# Side-chain changes in a nanobody designed against a Pseudomonadota toxin

The starting design was a nanobody (VHH) modelled with its CDR3 loop lying along a strand and neighboring helices of a toxin from Pseudomonadota.

Target sequence: MSGFSVSKAAYADIRGIASNTQKTWGIERRRRYLDGLNEKFEVLARMPEMSHERQDFVPPVRISHYEKHLIIYAHHGDGGILIIRVLHQNMDVTSQLSS

Starting nanobody: EVQVVESGGGLVQPGGSLRLSCAASGFSSSSIIDAMAWYRQAPGNQHERVAIIYRDGDTEYRDSVKGRFTISRDNAKNTGYLQMNSLKSEDTAVYYCATWLVDPDGDVILSSYWGQGTQVTVSS

All structures and outcomes here were computed, and none was checked by experiment. Numbering runs sequentially along each chain, without an antibody scheme.

Binder Leu110, Ser112 and Trp114 formed backbone hydrogen bonds with the target strand spanning Met1 to Val6. Binder Trp100, Ser112 and Trp114 also hydrogen-bonded to Glu42 on a target helix. Each variant was built on, and compared with, the best design so far, called the current lead.

## 1. R55Y/V108I

Binder Arg55, in CDR2, had no stable target contact, while Val108 in CDR3 rested against target Tyr11, Ile14 and Arg15. The variant was predicted to bind more tightly and became the current lead. Ile108 kept those contacts and reached target Leu34, whereas Tyr55 found no steady partner. Fuller hydrophobic packing may have helped, although neither change was tested alone.

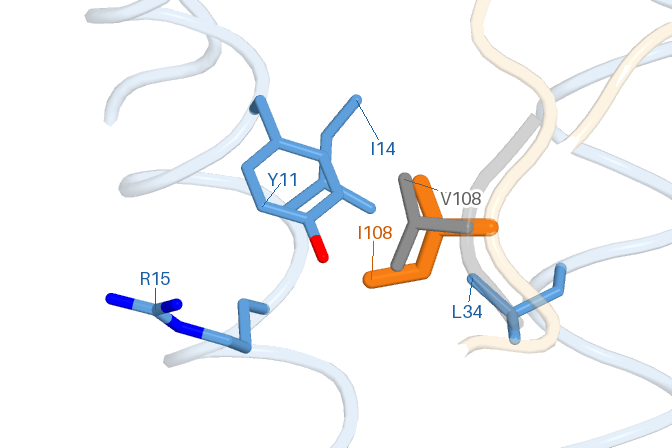
V108I beside target Tyr11, Ile14, Arg15 and Leu34, with the old side chain gray, the new one orange and target residues blue. In every panel, a dashed line is a polar contact in that particular model; the text counts only contacts that most of the models share.

## 2. D107W/I108Y

Binder Asp107 formed a salt bridge with target Arg30, next to the contacts made by Ile108. The pair was computed to be strongly unfavorable, and no reliable binding pose emerged. Losing the charge pair or crowding the site with two aromatic rings could explain this.

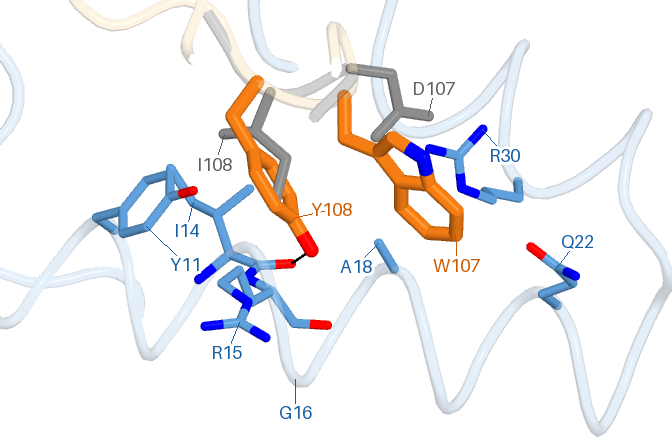
D107W/I108Y near target Tyr11, Ile14, Arg15 and Arg30.

## 3. I108W/L110E/S112M

Binder Ile108 and Leu110 both touched target Tyr11, and Ser112 hydrogen-bonded to target Gly3, Phe4 and Glu42. This variant was predicted to bind far more weakly and could not be placed with confidence. Added bulk, a charge against a nonpolar surface and a missing hydroxyl were all plausible causes.

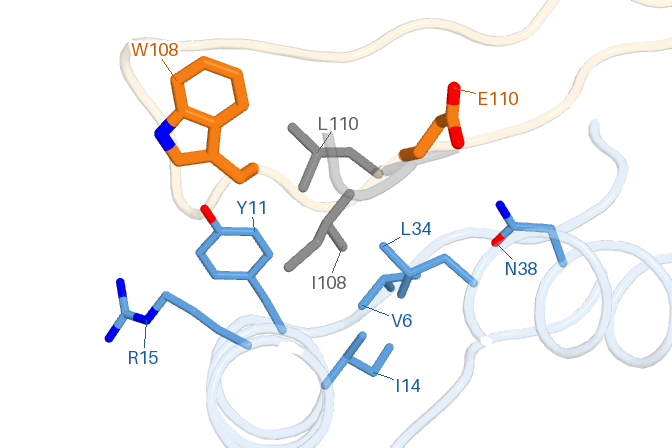
I108W/L110E overlaid on the earlier pose, near target Val6, Tyr11, Ile14 and Leu34.

## 4. I108V/L110D

Binder Ile108 reached target Leu34, while Leu110 lay against target Tyr11 and paired with the Val6 backbone. The changes were computed to be highly unfavorable, leaving the pose uncertain. Because the starting design accommodated Val108, the likelier cause was aspartate in a hydrophobic position.

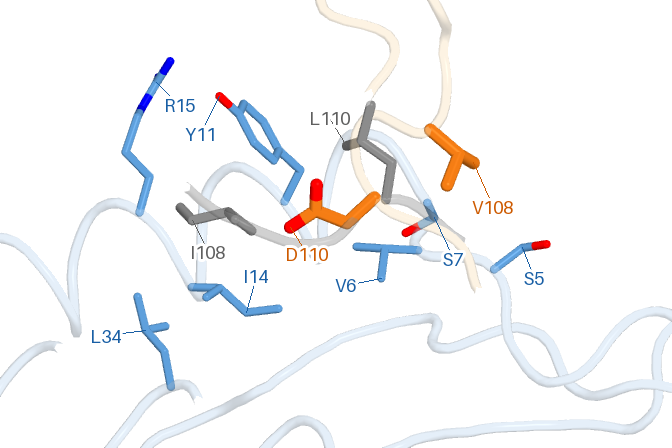
I108V/L110D overlaid on the earlier pose, near target Val6, Tyr11 and Leu34.

## 5. W100E/D103L/I109P

Binder Trp100 contacted target Phe4 and Glu42, Asp103 hydrogen-bonded to target Tyr11, and Ile109 touched target Phe4 and Asn38. The variant was predicted to bind much more weakly, with no dependable pose. Glu100 would have removed aromatic packing and might have repelled target Glu42, but its effect was not isolated.

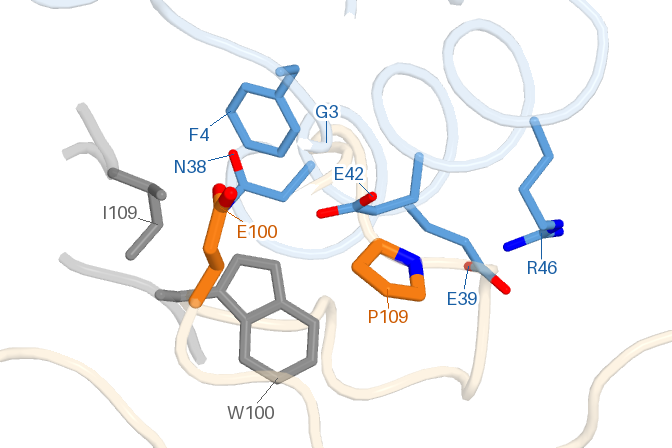
W100E/I109P overlaid on the earlier pose, near target Phe4, Asn38 and Glu42.

## 6. D103A/S111N

Binder Asp103 hydrogen-bonded to target Tyr11, and Ser111 rested on target Ser5. Predicted binding was essentially unchanged, so the current lead stayed. Ala103 lost its contact while Asn111 gained a hydrogen bond to target Ser5. Either both mattered little or their effects cancelled.

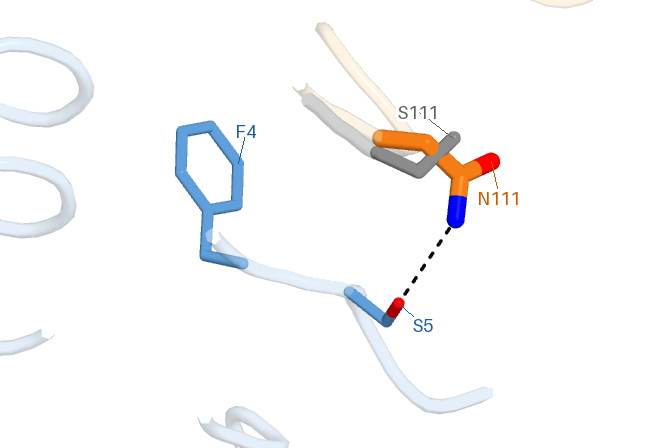
S111N beside target Phe4 and Ser5.

## 7. W100Y/I109P/Y113W

Binder Trp100 contacted target Phe4 and Glu42, Ile109 met target Phe4 and Asn38, and Tyr113 touched target Ser2. The combination was computed to be favorable, and all three changes were carried forward.

The pose shifted. Tyr100 retained both target partners, Pro109 settled against target Ser7, Lys8 and Tyr11, and Trp113 covered target Met1 and Ser2. In the binder framework, Tyr39 gained a hydrogen bond to target Glu39, and Arg49 formed salt bridges with target Asp35 and Glu39. These gains apparently outweighed the loss of binder Asp107's salt bridge and Ile108's packing against target Tyr11 and Ile14.

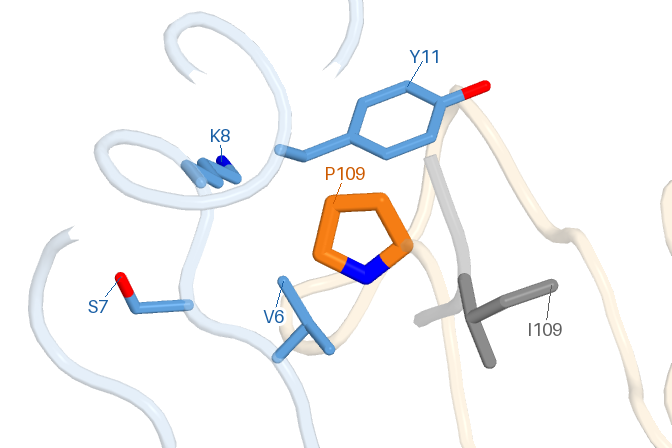
I109P near target Val6, Ser7, Lys8 and Tyr11, with the old binder overlaid on the new pose.

## 8. G106Q/L110V

Binder Gly106 grazed target Lys8, and Leu110 now lay against target Phe4, Val6 and Tyr11. The variant was predicted to bind about as tightly as the current lead and was not kept. Gln106 remained peripheral. Val110 lost target Phe4 but kept its other contacts, which seemed sufficient.

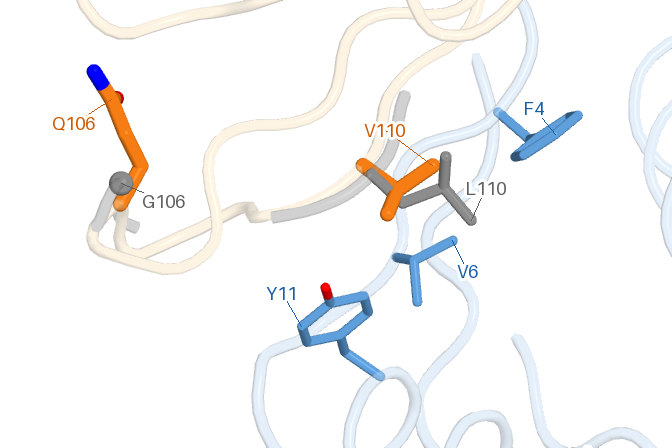
G106Q/L110V with target Phe4, Val6 and Tyr11.

## 9. D105N

Binder Asp105 had no persistent target contact. Replacing it with its neutral amide was computed to be strongly unfavorable, and no reliable pose remained. Direct contacts did not explain this, though the charge might have supported the loop's shape or longer-range attraction.

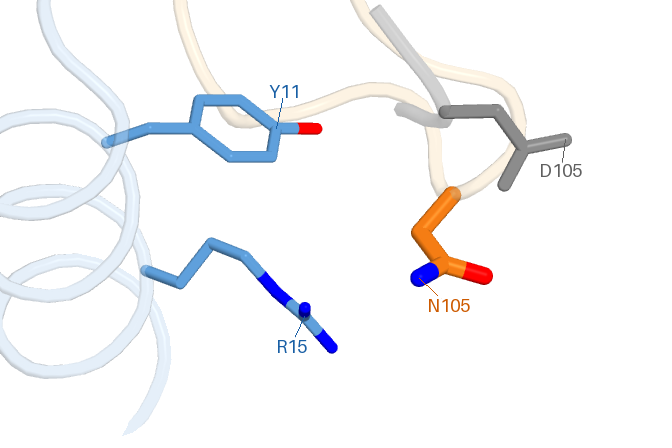
D105N overlaid on the earlier pose, with target Tyr11 and Arg15.

## 10. D58Q/G106W/S112N

Binder Asp58 in CDR2 formed a salt bridge with target Arg31, Gly106 brushed target Lys8, and Ser112 linked the target strand to Glu42. The variant was predicted to bind far more weakly, and its placement was uncertain. The lost charge pair or either larger side chain at 106 and 112 could have been responsible.

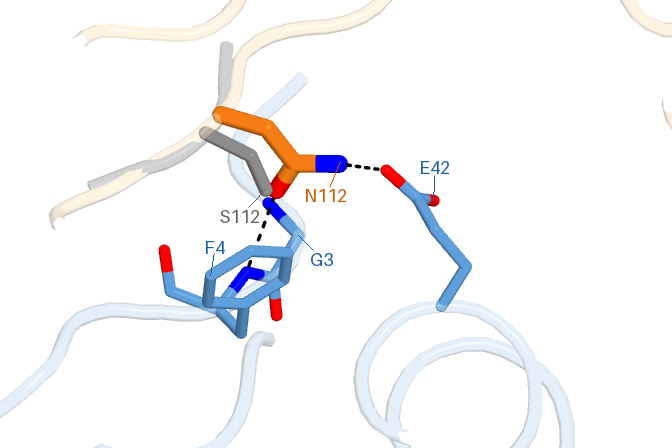
S112N beside target Gly3, Phe4 and Glu42.

## 11. I52V/L110I/W113L

Binder Ile52 scarcely reached target Asp35, Leu110 contacted target Phe4, Val6 and Tyr11, and Trp113 covered target Met1 and Ser2. The set was computed to be very unfavorable, with no trustworthy pose. Since a similarly branched valine was tolerated at 110, losing the ring at 113 was a plausible but unproven cause.

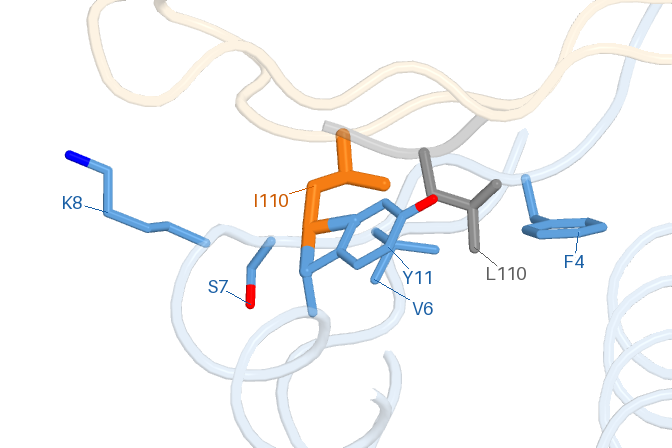
L110I among target Phe4, Val6, Ser7, Lys8 and Tyr11.

## 12. G106D

Binder Gly106 made only glancing contact with target Lys8. The variant was predicted to bind more tightly and became the current lead. Asp106 also only grazed that lysine, so direct contacts did not account for the gain. Longer-range attraction would fit the lack of improvement in the variant carrying neutral Gln106.

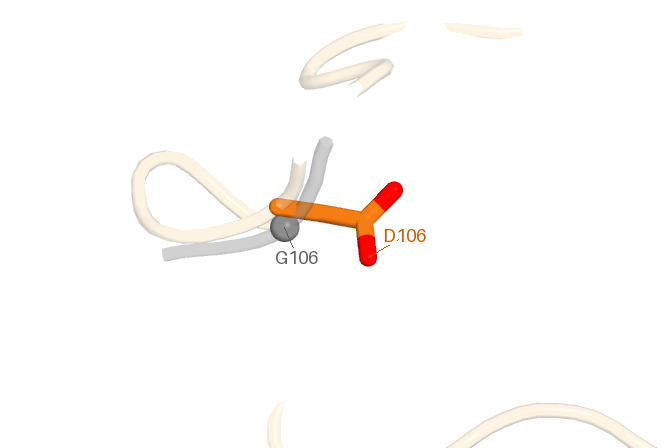
G106D, with no target residue close enough to be drawn.

## 13. V102W/S112Y

Binder Val102 lightly touched target Tyr11, while Ser112 sat against target Phe4 and hydrogen-bonded to Glu42. This pair was predicted to bind much more weakly and yielded no convincing pose. Tyrosine probably exceeded the room at 112, although Trp102 may also have interfered.

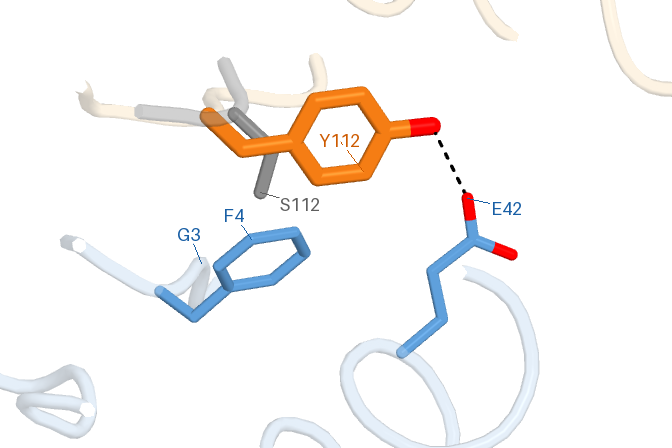
S112Y beside target Gly3, Phe4 and Glu42.

## 14. S31Y/Y54R/D105N

Binder Ser31 in CDR1 had no steady partner, Tyr54 in CDR2 lay against target Arg31 and hydrogen-bonded to target Asp35, and Asp105 now skimmed target Lys8. The changes were computed to be strongly unfavorable.

Arg54 formed a salt bridge with target Asp35 but brought like charge close to Arg31. Binder Tyr31 and Asn105 made no stable contacts. Elsewhere, binder residues 106 to 108 gained contacts with target Tyr11 and Arg30, while Tyr39 lost target Glu39. Repulsion may have contributed, but D105N had already been very unfavorable alone.

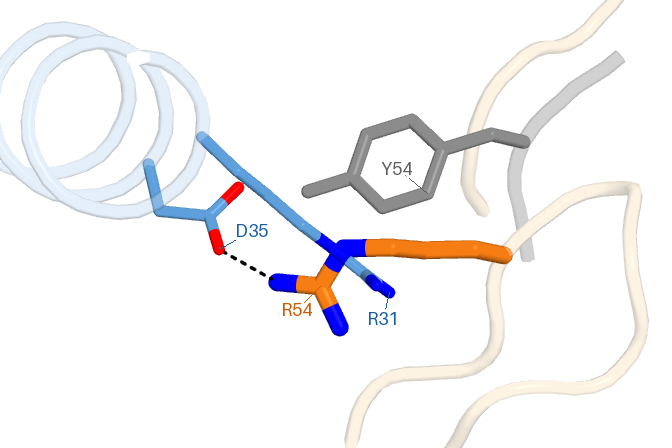
Y54R beside target Arg31 and Asp35.

## 15. Y54F

Binder Tyr54 met target Arg31 with its ring and target Asp35 with its hydroxyl. The variant was predicted to bind more weakly. Phe54 preserved the packing but lost the hydrogen bond, and binder Tyr39 no longer packed against target Glu39. This single change pointed to a useful role for the hydroxyl.

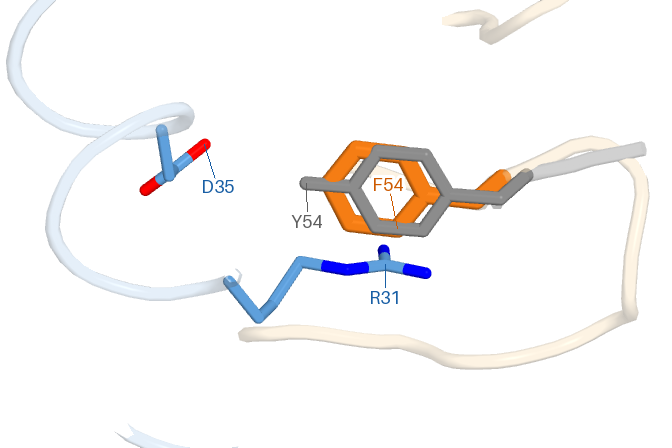
Y54F beside target Arg31 and Asp35.

## 16. Y100F/W113Y

Binder Tyr100 packed against target Phe4, Asn38 and Glu42, hydrogen-bonding to the last, and Trp113 rested on target Ser2. The pair was computed to be highly unfavorable. Phe100 kept the packing without the hydrogen bond, and Tyr113 only brushed the target's first residues. Either loss could have mattered.

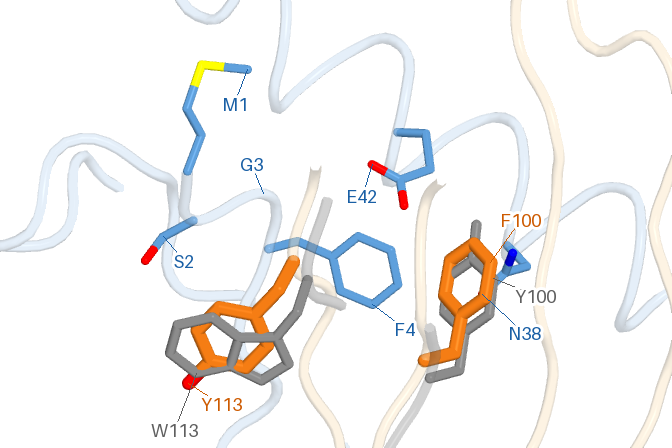
Y100F/W113Y with target Met1, Ser2, Phe4, Asn38 and Glu42.

## 17. I108N/L110F/S112G

Binder Ile108 touched target Ser5, Leu110 contacted target Phe4, Val6 and Tyr11, and Ser112 bonded to target Gly3, Phe4 and Glu42. The variant was predicted to bind far more weakly.

Asn108 added target Val6 and Phe110 added target Asn38, but Gly112 kept only a backbone bond to target Phe4. Other contacts rearranged, including loss of the hydrogen bond from binder Tyr39 to target Glu39. The new contacts apparently could not replace the lost ones, though no single change could be blamed.

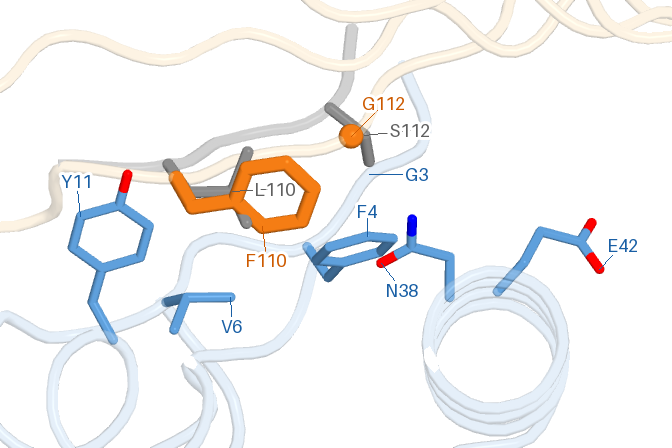
L110F/S112G with target Gly3, Phe4, Val6, Tyr11, Asn38 and Glu42.

## The final design and what the target favors

The best design was variant 12, carrying R55Y/W100Y/G106D/V108I/I109P/Y113W. It was predicted to bind far more tightly than the starting nanobody, with a confidently modelled interface.

Final nanobody: EVQVVESGGGLVQPGGSLRLSCAASGFSSSSIIDAMAWYRQAPGNQHERVAIIYYDGDTEYRDSVKGRFTISRDNAKNTGYLQMNSLKSEDTAVYYCATYLVDPDDDIPLSSWWGQGTQVTVSS

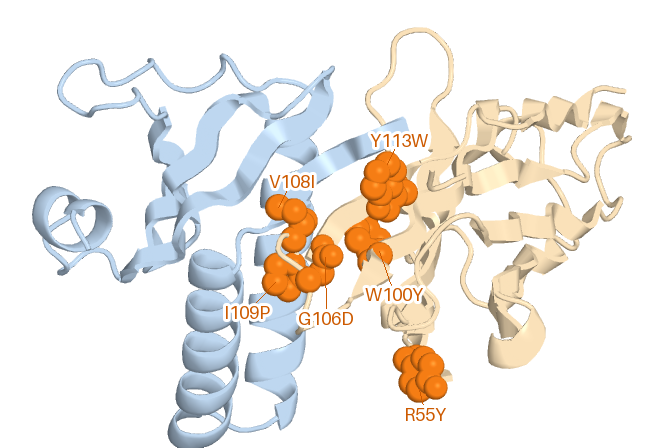
The final complex, with the target pale blue, the binder pale orange and side chains that differ from the start as orange spheres.

The predictions favored a binder that paired its backbone with the target's first strand through positions 110, 112 and 114. Along that stretch, Pro109 and a modest aliphatic residue at 110, leucine or valine, suited the surface around target Tyr11, while Trp113 covered target Ser2. Target Glu42 was best served by hydrogen-bond donors at binder Tyr100, Ser112 and Trp114.

Along the helix, the predictions favored complementary polar groups: binder Asp56 and Asp58 against target Arg31, and binder Arg49, Tyr54 and Tyr39 against target Asp35 and Glu39. Aspartates at binder 105 and 106 were also preferred, despite little direct contact.

Single changes argued against neutralizing binder Asp105 or removing the Tyr54 hydroxyl. Combined changes suggested, less directly, avoiding acidic residues at 100 and 110, losing the donor at 100, shrinking Trp113, or replacing the small, hydrogen-bonding Ser112.